# Substitutions in a nanobody against ribosomal protein bS20

A lone tyrosine stands out on the helical surface of bS20, a protein of the bacterial small ribosomal subunit, amid small hydrophobic, polar and charged side chains. All structures and binding outcomes here are computed, not measured.

Target sequence: MANIKSAKKRAEIAERNRQRNVAIKSSVKTAIRKVLETVKENNTEKLVAALNKAYSVIDKAVIKGVLHRNTGARKKSRLTRHVNKQEVPATE

Starting nanobody: DVQLVESGGGLVQAGGSLRLSCAASGFTISDAVMYWGRQAPGKGREWVSGIGKEPDIIAYASSVKGRFTISRDNAKNTLYLQMNNLKPEDTALYYCAKLEEDPDDDDVDNLTFYWGQGTQVTVSS

Folding the sequences together gives this model.
Amino acid sequence: MANIKSAKKRAEIAERNRQRNVAIKSSVKTAIRKVLETVKENNTEKLVAALNKAYSVIDKAVIKGVLHRNTGARKKSRLTRHVNKQEVPATE
Amino acid sequence: DVQLVESGGGLVQAGGSLRLSCAASGFTISDAVMYWGRQAPGKGREWVSGIGKEPDIIAYASSVKGRFTISRDNAKNTLYLQMNNLKPEDTALYYCAKLEEDPDDDDVDNLTFYWGQGTQVTVSS
């Protein structure tokens, strides 16, 4: 059986992992929001950069085990389809 | 040392086609966010198209959508811009650019780039 010291260490590790996972999930949400905001700005260079960053953040979340790979793939696909419905203006 | 060398420009009649190339050295093109831009005489720079690290991250300015296609060949470390149905308004110096990424910076509101020297495209009526 685990002693009191071992149980305390396991609880500390679990809390650290929970906080890390919340931060990673928040980063995913923020990156997606930035893409959606950038679509409204009709700015080609910012849009490609923002979408590329969102893919990177989602992929990192999958690597860290915060998102299942199927969830990550779905988020990227849905985001990209949404962006593709919006046209970038000719000049801005 | 990042280096971008554009080629493939020239004189073409309206309605014609050209394919621009951008040979990249000093980095692997598939690991970079890449763009085509252009500058007509007496005008500011205009971003034409961009491509991200993943193959489905592509965007175009509305003025060229449906006529221009950005692509890259990772084996040749080369970026392309296929330009169809060219118009006199497309006359410009065309250049490729590599986004200068900061892995610790999530902000896309202040972007900087490495630039090529450009290749001239002239479309006559």

Numbering is sequential along each chain, and residues belong to the binder unless marked as the target's. Each mutant is compared with the parent sequence, the best design so far.

## Asp56 to Glu and Val108 to Ile

Problem: What do Asp56 to Glu and Val108 to Ile do to the interaction?

Solution: They are predicted to tighten it, and both are kept. In CDR2, Glu56 still touches target Tyr55 but lacks aspartate's hydrogen bond. In CDR3, Ile108 meets target Lys34, Ala49 and Ala50 as valine does, perhaps filling the space better. Neither substitution can be credited alone.

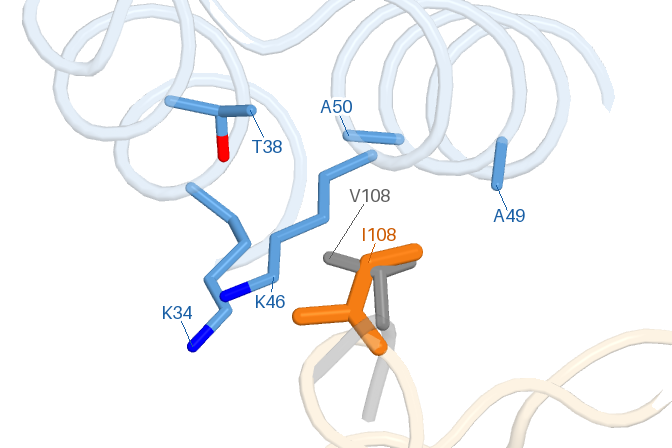
Val108 to Ile near target Lys34, Ala49 and Ala50, with the old side chain gray, the new orange and target residues blue. In every panel, a dashed line is a polar contact in that particular model; the text counts only contacts that most of the models share.

## Gly50 to Thr and Pro103 to Trp

Problem: Is the binder worse after Gly50 to Thr and Pro103 to Trp?

Solution: Yes, predicted binding is worse. Thr50 in CDR2 and Trp103 in CDR3 gain contact with target Val48 and Lys53, respectively. However, the binder shifts, and framework Trp47 loses its hydrogen bond to target Glu45, so the added bulk may displace useful contacts.

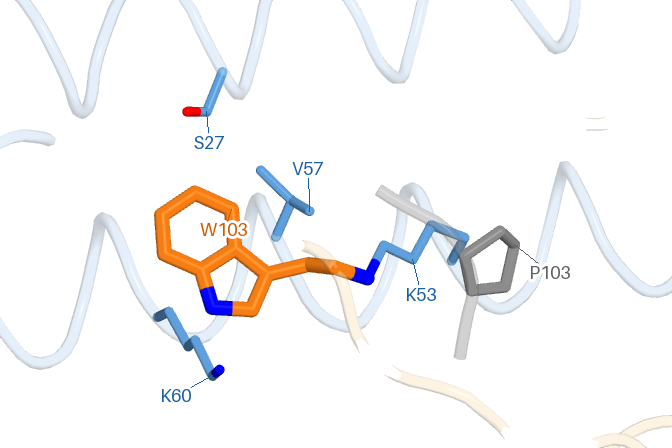
Pro103 to Trp near target Lys53, with the old binder overlaid on the new pose.

## Ile57 to Val

Problem: Is Ile57 to Val likely to make the binder stickier?

Solution: Yes, it is predicted to be stickier, and Val57 is kept. This CDR2 residue still touches target Leu51, Asn52 and Tyr55, while Glu54 gains a salt bridge to target Lys76. The smaller side chain may let the loop settle more comfortably.

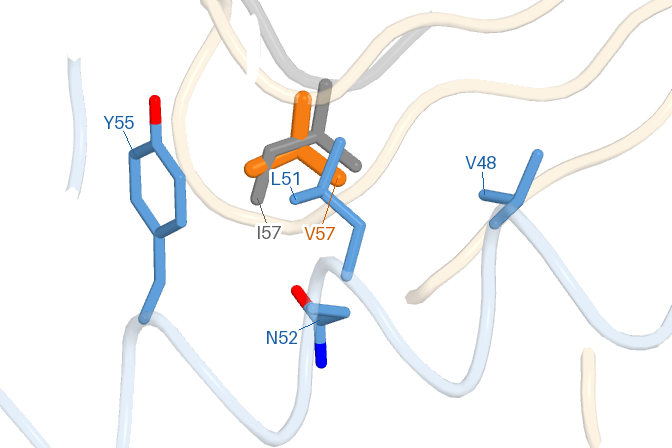
Ile57 to Val beside target Leu51, Asn52 and Tyr55.

## Asp106 to Tyr

Problem: True or false: with Asp106 to Tyr, the mutant binds less well than the parent sequence.

Solution: False; predicted binding improves, and Tyr106 is kept. Aspartate has no lasting contact here, whereas tyrosine lies against target Ala49 and Lys53 and hydrogen-bonds to their backbones and to target Asn52. A ring bearing a hydroxyl seems to suit this partly polar patch.

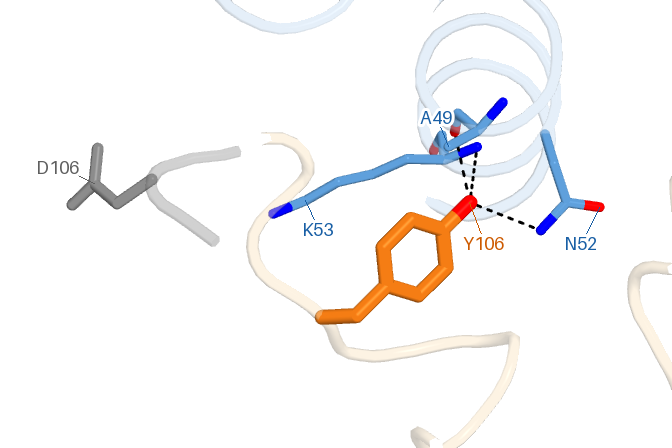
Asp106 to Tyr near target Ala49, Asn52 and Lys53, with the old binder overlaid on the new pose.

## Glu56 to Leu

Problem: Is the Glu56 to Leu mutant better, worse or the same?

Solution: Worse, by prediction. Glutamate rests against target Tyr55, which leucine only grazes. The branched side chain may be the wrong shape to lie along that ring.

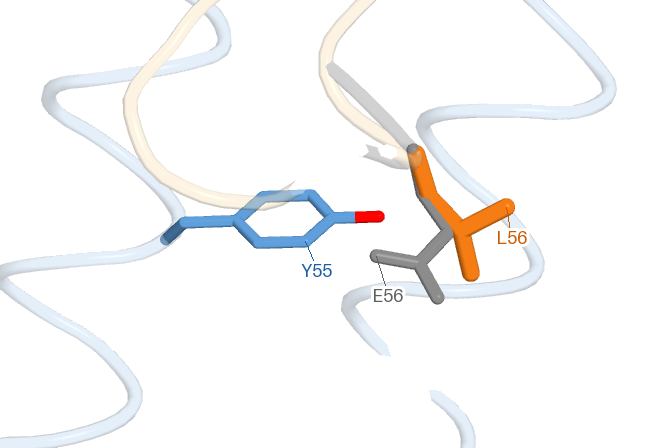
Glu56 to Leu beside target Tyr55.

## Leu111 to Phe

Problem: Does Leu111 to Phe disrupt association with the target?

Solution: Yes, modelled association is much poorer. This CDR3 residue keeps contact with target Ala49 but loses target Glu45. Hydrogen bonds from Pro103, Asp104 and Tyr106 to target Asn52, Ser56 and Ala49, respectively, also disappear, suggesting that the rigid ring unsettles the loop.

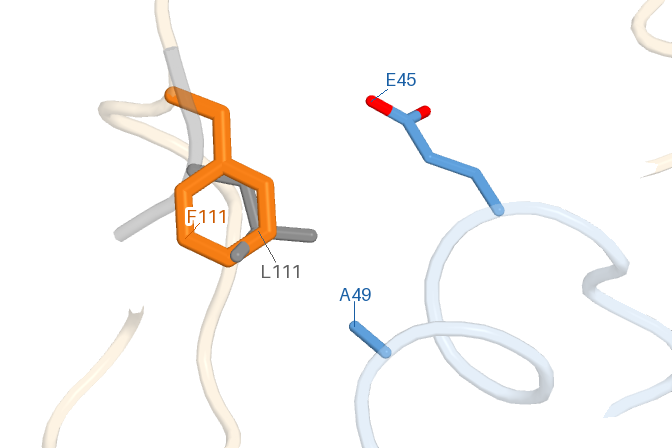
Leu111 to Phe beside target Glu45 and Ala49.

## Glu56 to Asp and Ile108 to Val

Problem: Say what Glu56 to Asp and Ile108 to Val do to the interaction.

Solution: They are predicted to loosen it. Asp56 still touches target Tyr55, but Val108 trades target Lys34 for Lys46, and CDR3 loses hydrogen bonds. The longer pair is again favored, possibly for its reach.

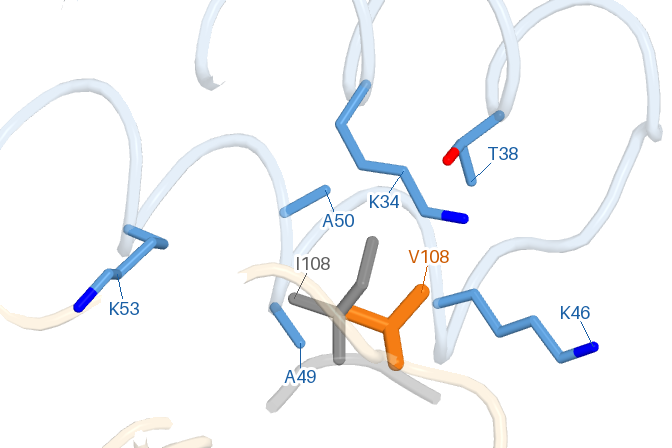
Ile108 to Val among target Lys34, Lys46, Ala49 and Ala50.

## Gly52 to Thr

Problem: Is the binder worse than the parent sequence after Gly52 to Thr?

Solution: Yes, predicted binding is far worse. Gly52 in CDR2 just skims target Val48 and Asn52. Threonine presses against the latter, while Val57 loses that contact and Glu54 leaves target Tyr55. There appears to be little room for a side chain.

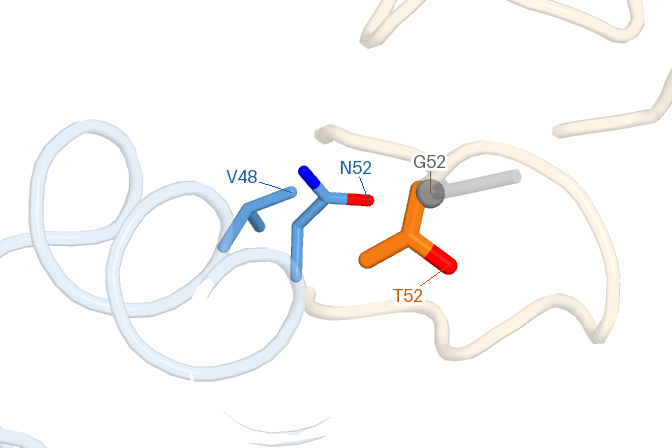
Gly52 to Thr beside target Val48 and Asn52.

## Tyr106 to Leu

Problem: Is Tyr106 to Leu likely to make the binder stickier?

Solution: No, it is expected to be less sticky. Leucine retains none of tyrosine's contacts with target Ala49, Asn52 and Lys53, so hydrophobicity alone seems insufficient.

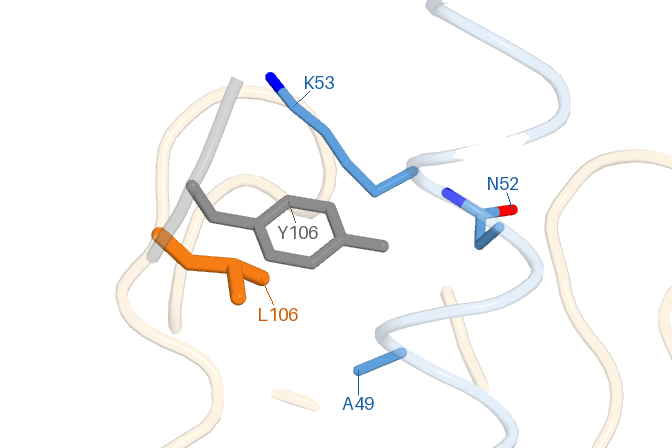
Tyr106 to Leu near target Ala49, Asn52 and Lys53.

## Pro103 to Gln and Tyr106 to Trp

Problem: True or false: with Pro103 to Gln and Tyr106 to Trp, the binder no longer binds as well.

Solution: True, computed binding is far weaker. Gln103 loses proline's backbone hydrogen bond to target Asn52, and Trp106 touches target Lys53 without tyrosine's hydrogen bonds. Removing proline may also slacken the loop, but this mutant cannot separate the effects.

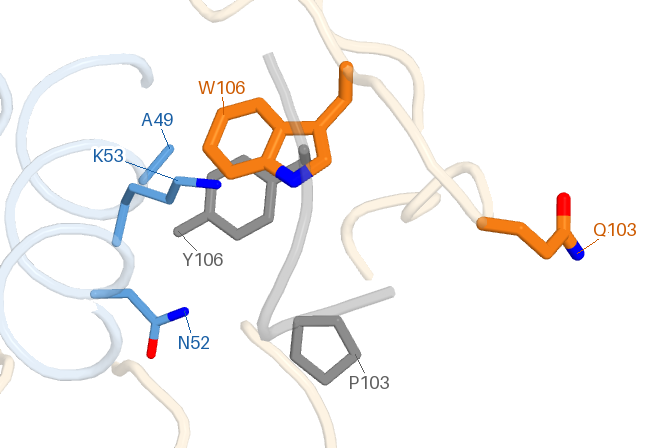
Pro103 to Gln and Tyr106 to Trp near target Ala49, Asn52 and Lys53.

## Gly52 to Glu and Asp109 to Glu

Problem: With Gly52 to Glu and Asp109 to Glu, is binding better, worse or the same?

Solution: It is predicted to be far worse. The mutant cannot be placed reliably on the target, so there are no new contacts to interpret. Crowding at position 52 is plausible, as is disturbance of the salt bridges from Asp109 in CDR3 to target Lys34 and Lys46.

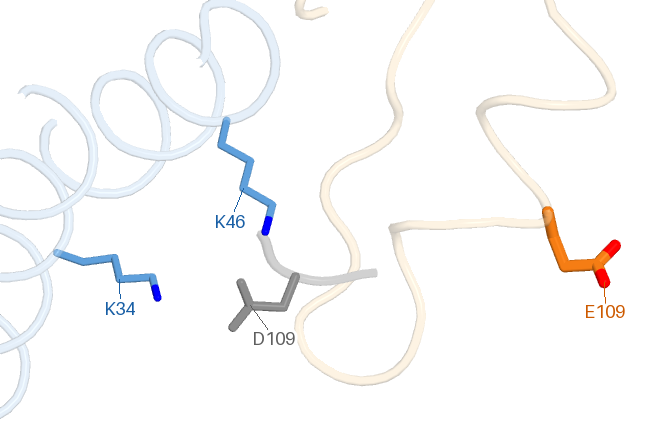
Asp109 to Glu near target Lys34 and Lys46, with the mutant overlaid on the earlier pose.

## Ile108 to Ala

Problem: Does Ile108 to Ala disrupt association?

Solution: Yes, predicted association weakens. Alanine reaches target Ala49 but no longer target Lys34 or Ala50, probably leaving nonpolar surface uncovered.

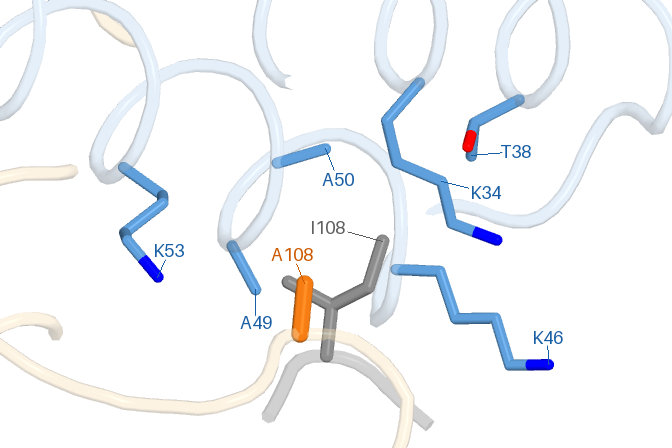
Ile108 to Ala near target Lys34, Ala49 and Ala50.

## Tyr106 to Trp

Problem: What does Tyr106 to Trp alone do to the interaction?

Solution: It loosens the modelled interaction. Tryptophan leans on target Lys53 but makes none of tyrosine's hydrogen bonds, so an aromatic ring is apparently not enough. The larger drop when Gln103 accompanies it suggests that Pro103 matters too.

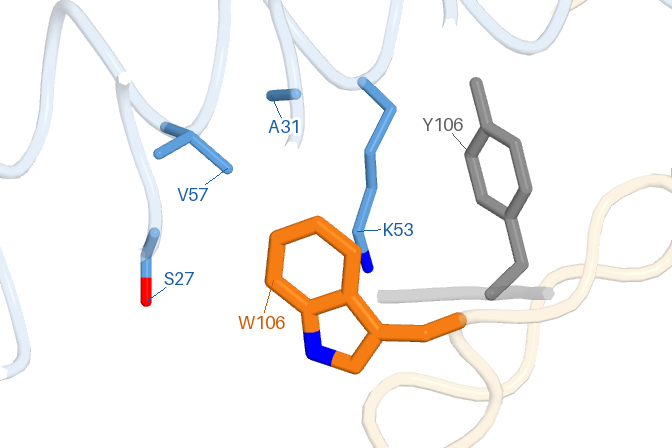
Tyr106 to Trp near target Ala31 and Lys53, with the old binder overlaid on the new pose.

## Tyr35 to Ala

Problem: Is the binder worse after Tyr35 to Ala?

Solution: Yes, it is predicted to bind far worse. Tyr35 in CDR1 sits against target Glu45 and Val48 and hydrogen-bonds to that glutamate's backbone. Alanine does neither, and CDR3 contacts rearrange, suggesting that the tyrosine is an anchor.

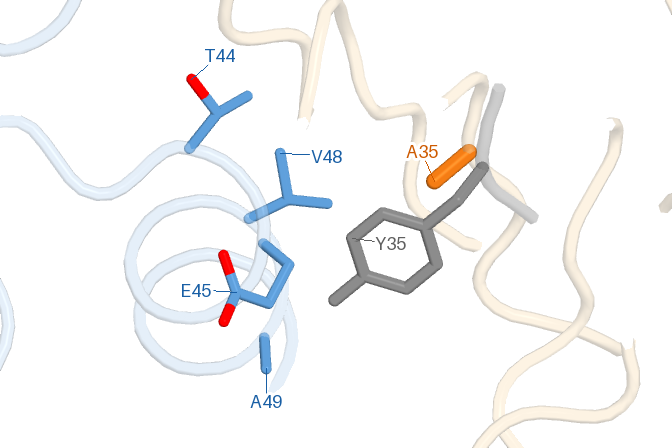
Tyr35 to Ala near target Glu45 and Val48.

## Lys53 to Pro

Problem: Is changing binder Lys53 to Pro likely to make it stickier?

Solution: No, it is expected to be far less sticky, and no dependable bound arrangement emerges. In the parent sequence, this CDR2 residue's backbone hydrogen-bonds to target Asn52. Proline lacks an amide hydrogen and restricts the backbone, either of which could break that bond.

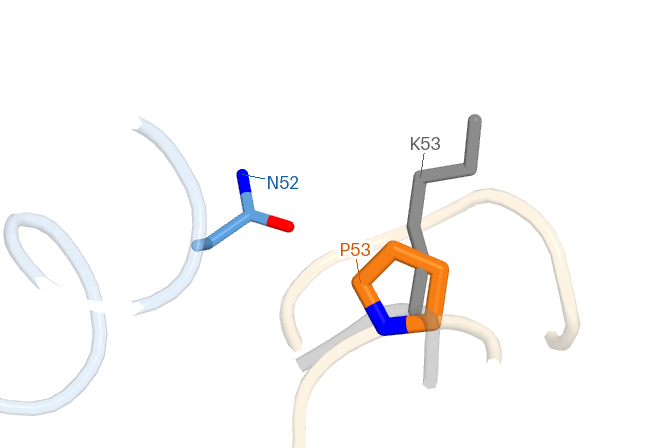
Binder Lys53 to Pro near target Asn52.

## Val33 to Ile

Problem: True or false: with Val33 to Ile, the mutant binds less well than the parent sequence.

Solution: False; predicted binding is about the same, and Val33 stays. Either side chain at this CDR1 position touches target Asn52. A salt bridge gained from Glu54 to target Lys76 may offset lost hydrogen bonds to target Glu45 and Ser56.

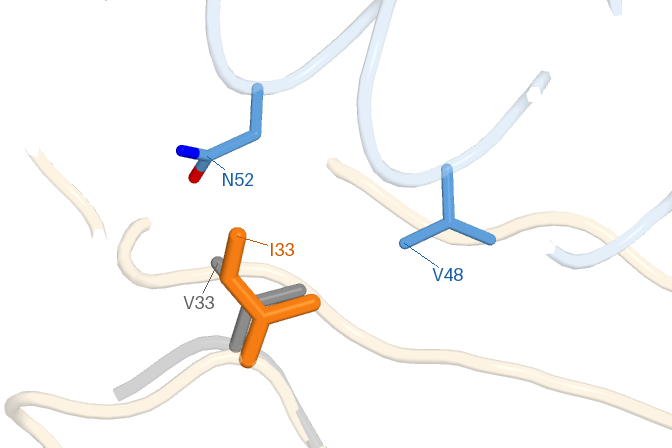
Val33 to Ile beside target Val48 and Asn52.

## What the target wants from a binder

The best design carries Asp56 to Glu, Ile57 to Val, Asp106 to Tyr and Val108 to Ile. It is predicted to bind far better than the start, with a confidently modelled interface.

Final sequence: DVQLVESGGGLVQAGGSLRLSCAASGFTISDAVMYWGRQAPGKGREWVSGIGKEPEVIAYASSVKGRFTISRDNAKNTLYLQMNNLKPEDTALYYCAKLEEDPDDYDIDNLTFYWGQGTQVTVSS

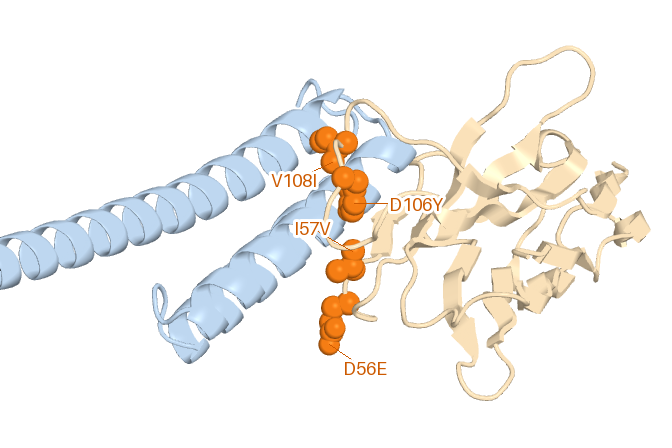
The final complex, with the target pale blue, the binder pale orange and the substituted side chains as orange spheres.

The predictions favor tyrosines at binder positions 35 and 106, combining close contact with hydrogen bonds along the target helix from Glu45 to Lys53. They favor well-sized aliphatic side chains nearby: Val57 against target Leu51 and Tyr55, Ile108 over target Ala49 and Ala50, and Leu111 beside target Glu45. Glu56 is preferred to leucine next to target Tyr55, while position 33 accepts valine or isoleucine. Asp109 pairs with target lysines, although its contribution is not isolated.

The predictions also favor retaining Gly52 and probably Pro103. They argue against proline at 53, phenylalanine at 111, alanine at 35 or 108, and leucine or tryptophan in place of Tyr106.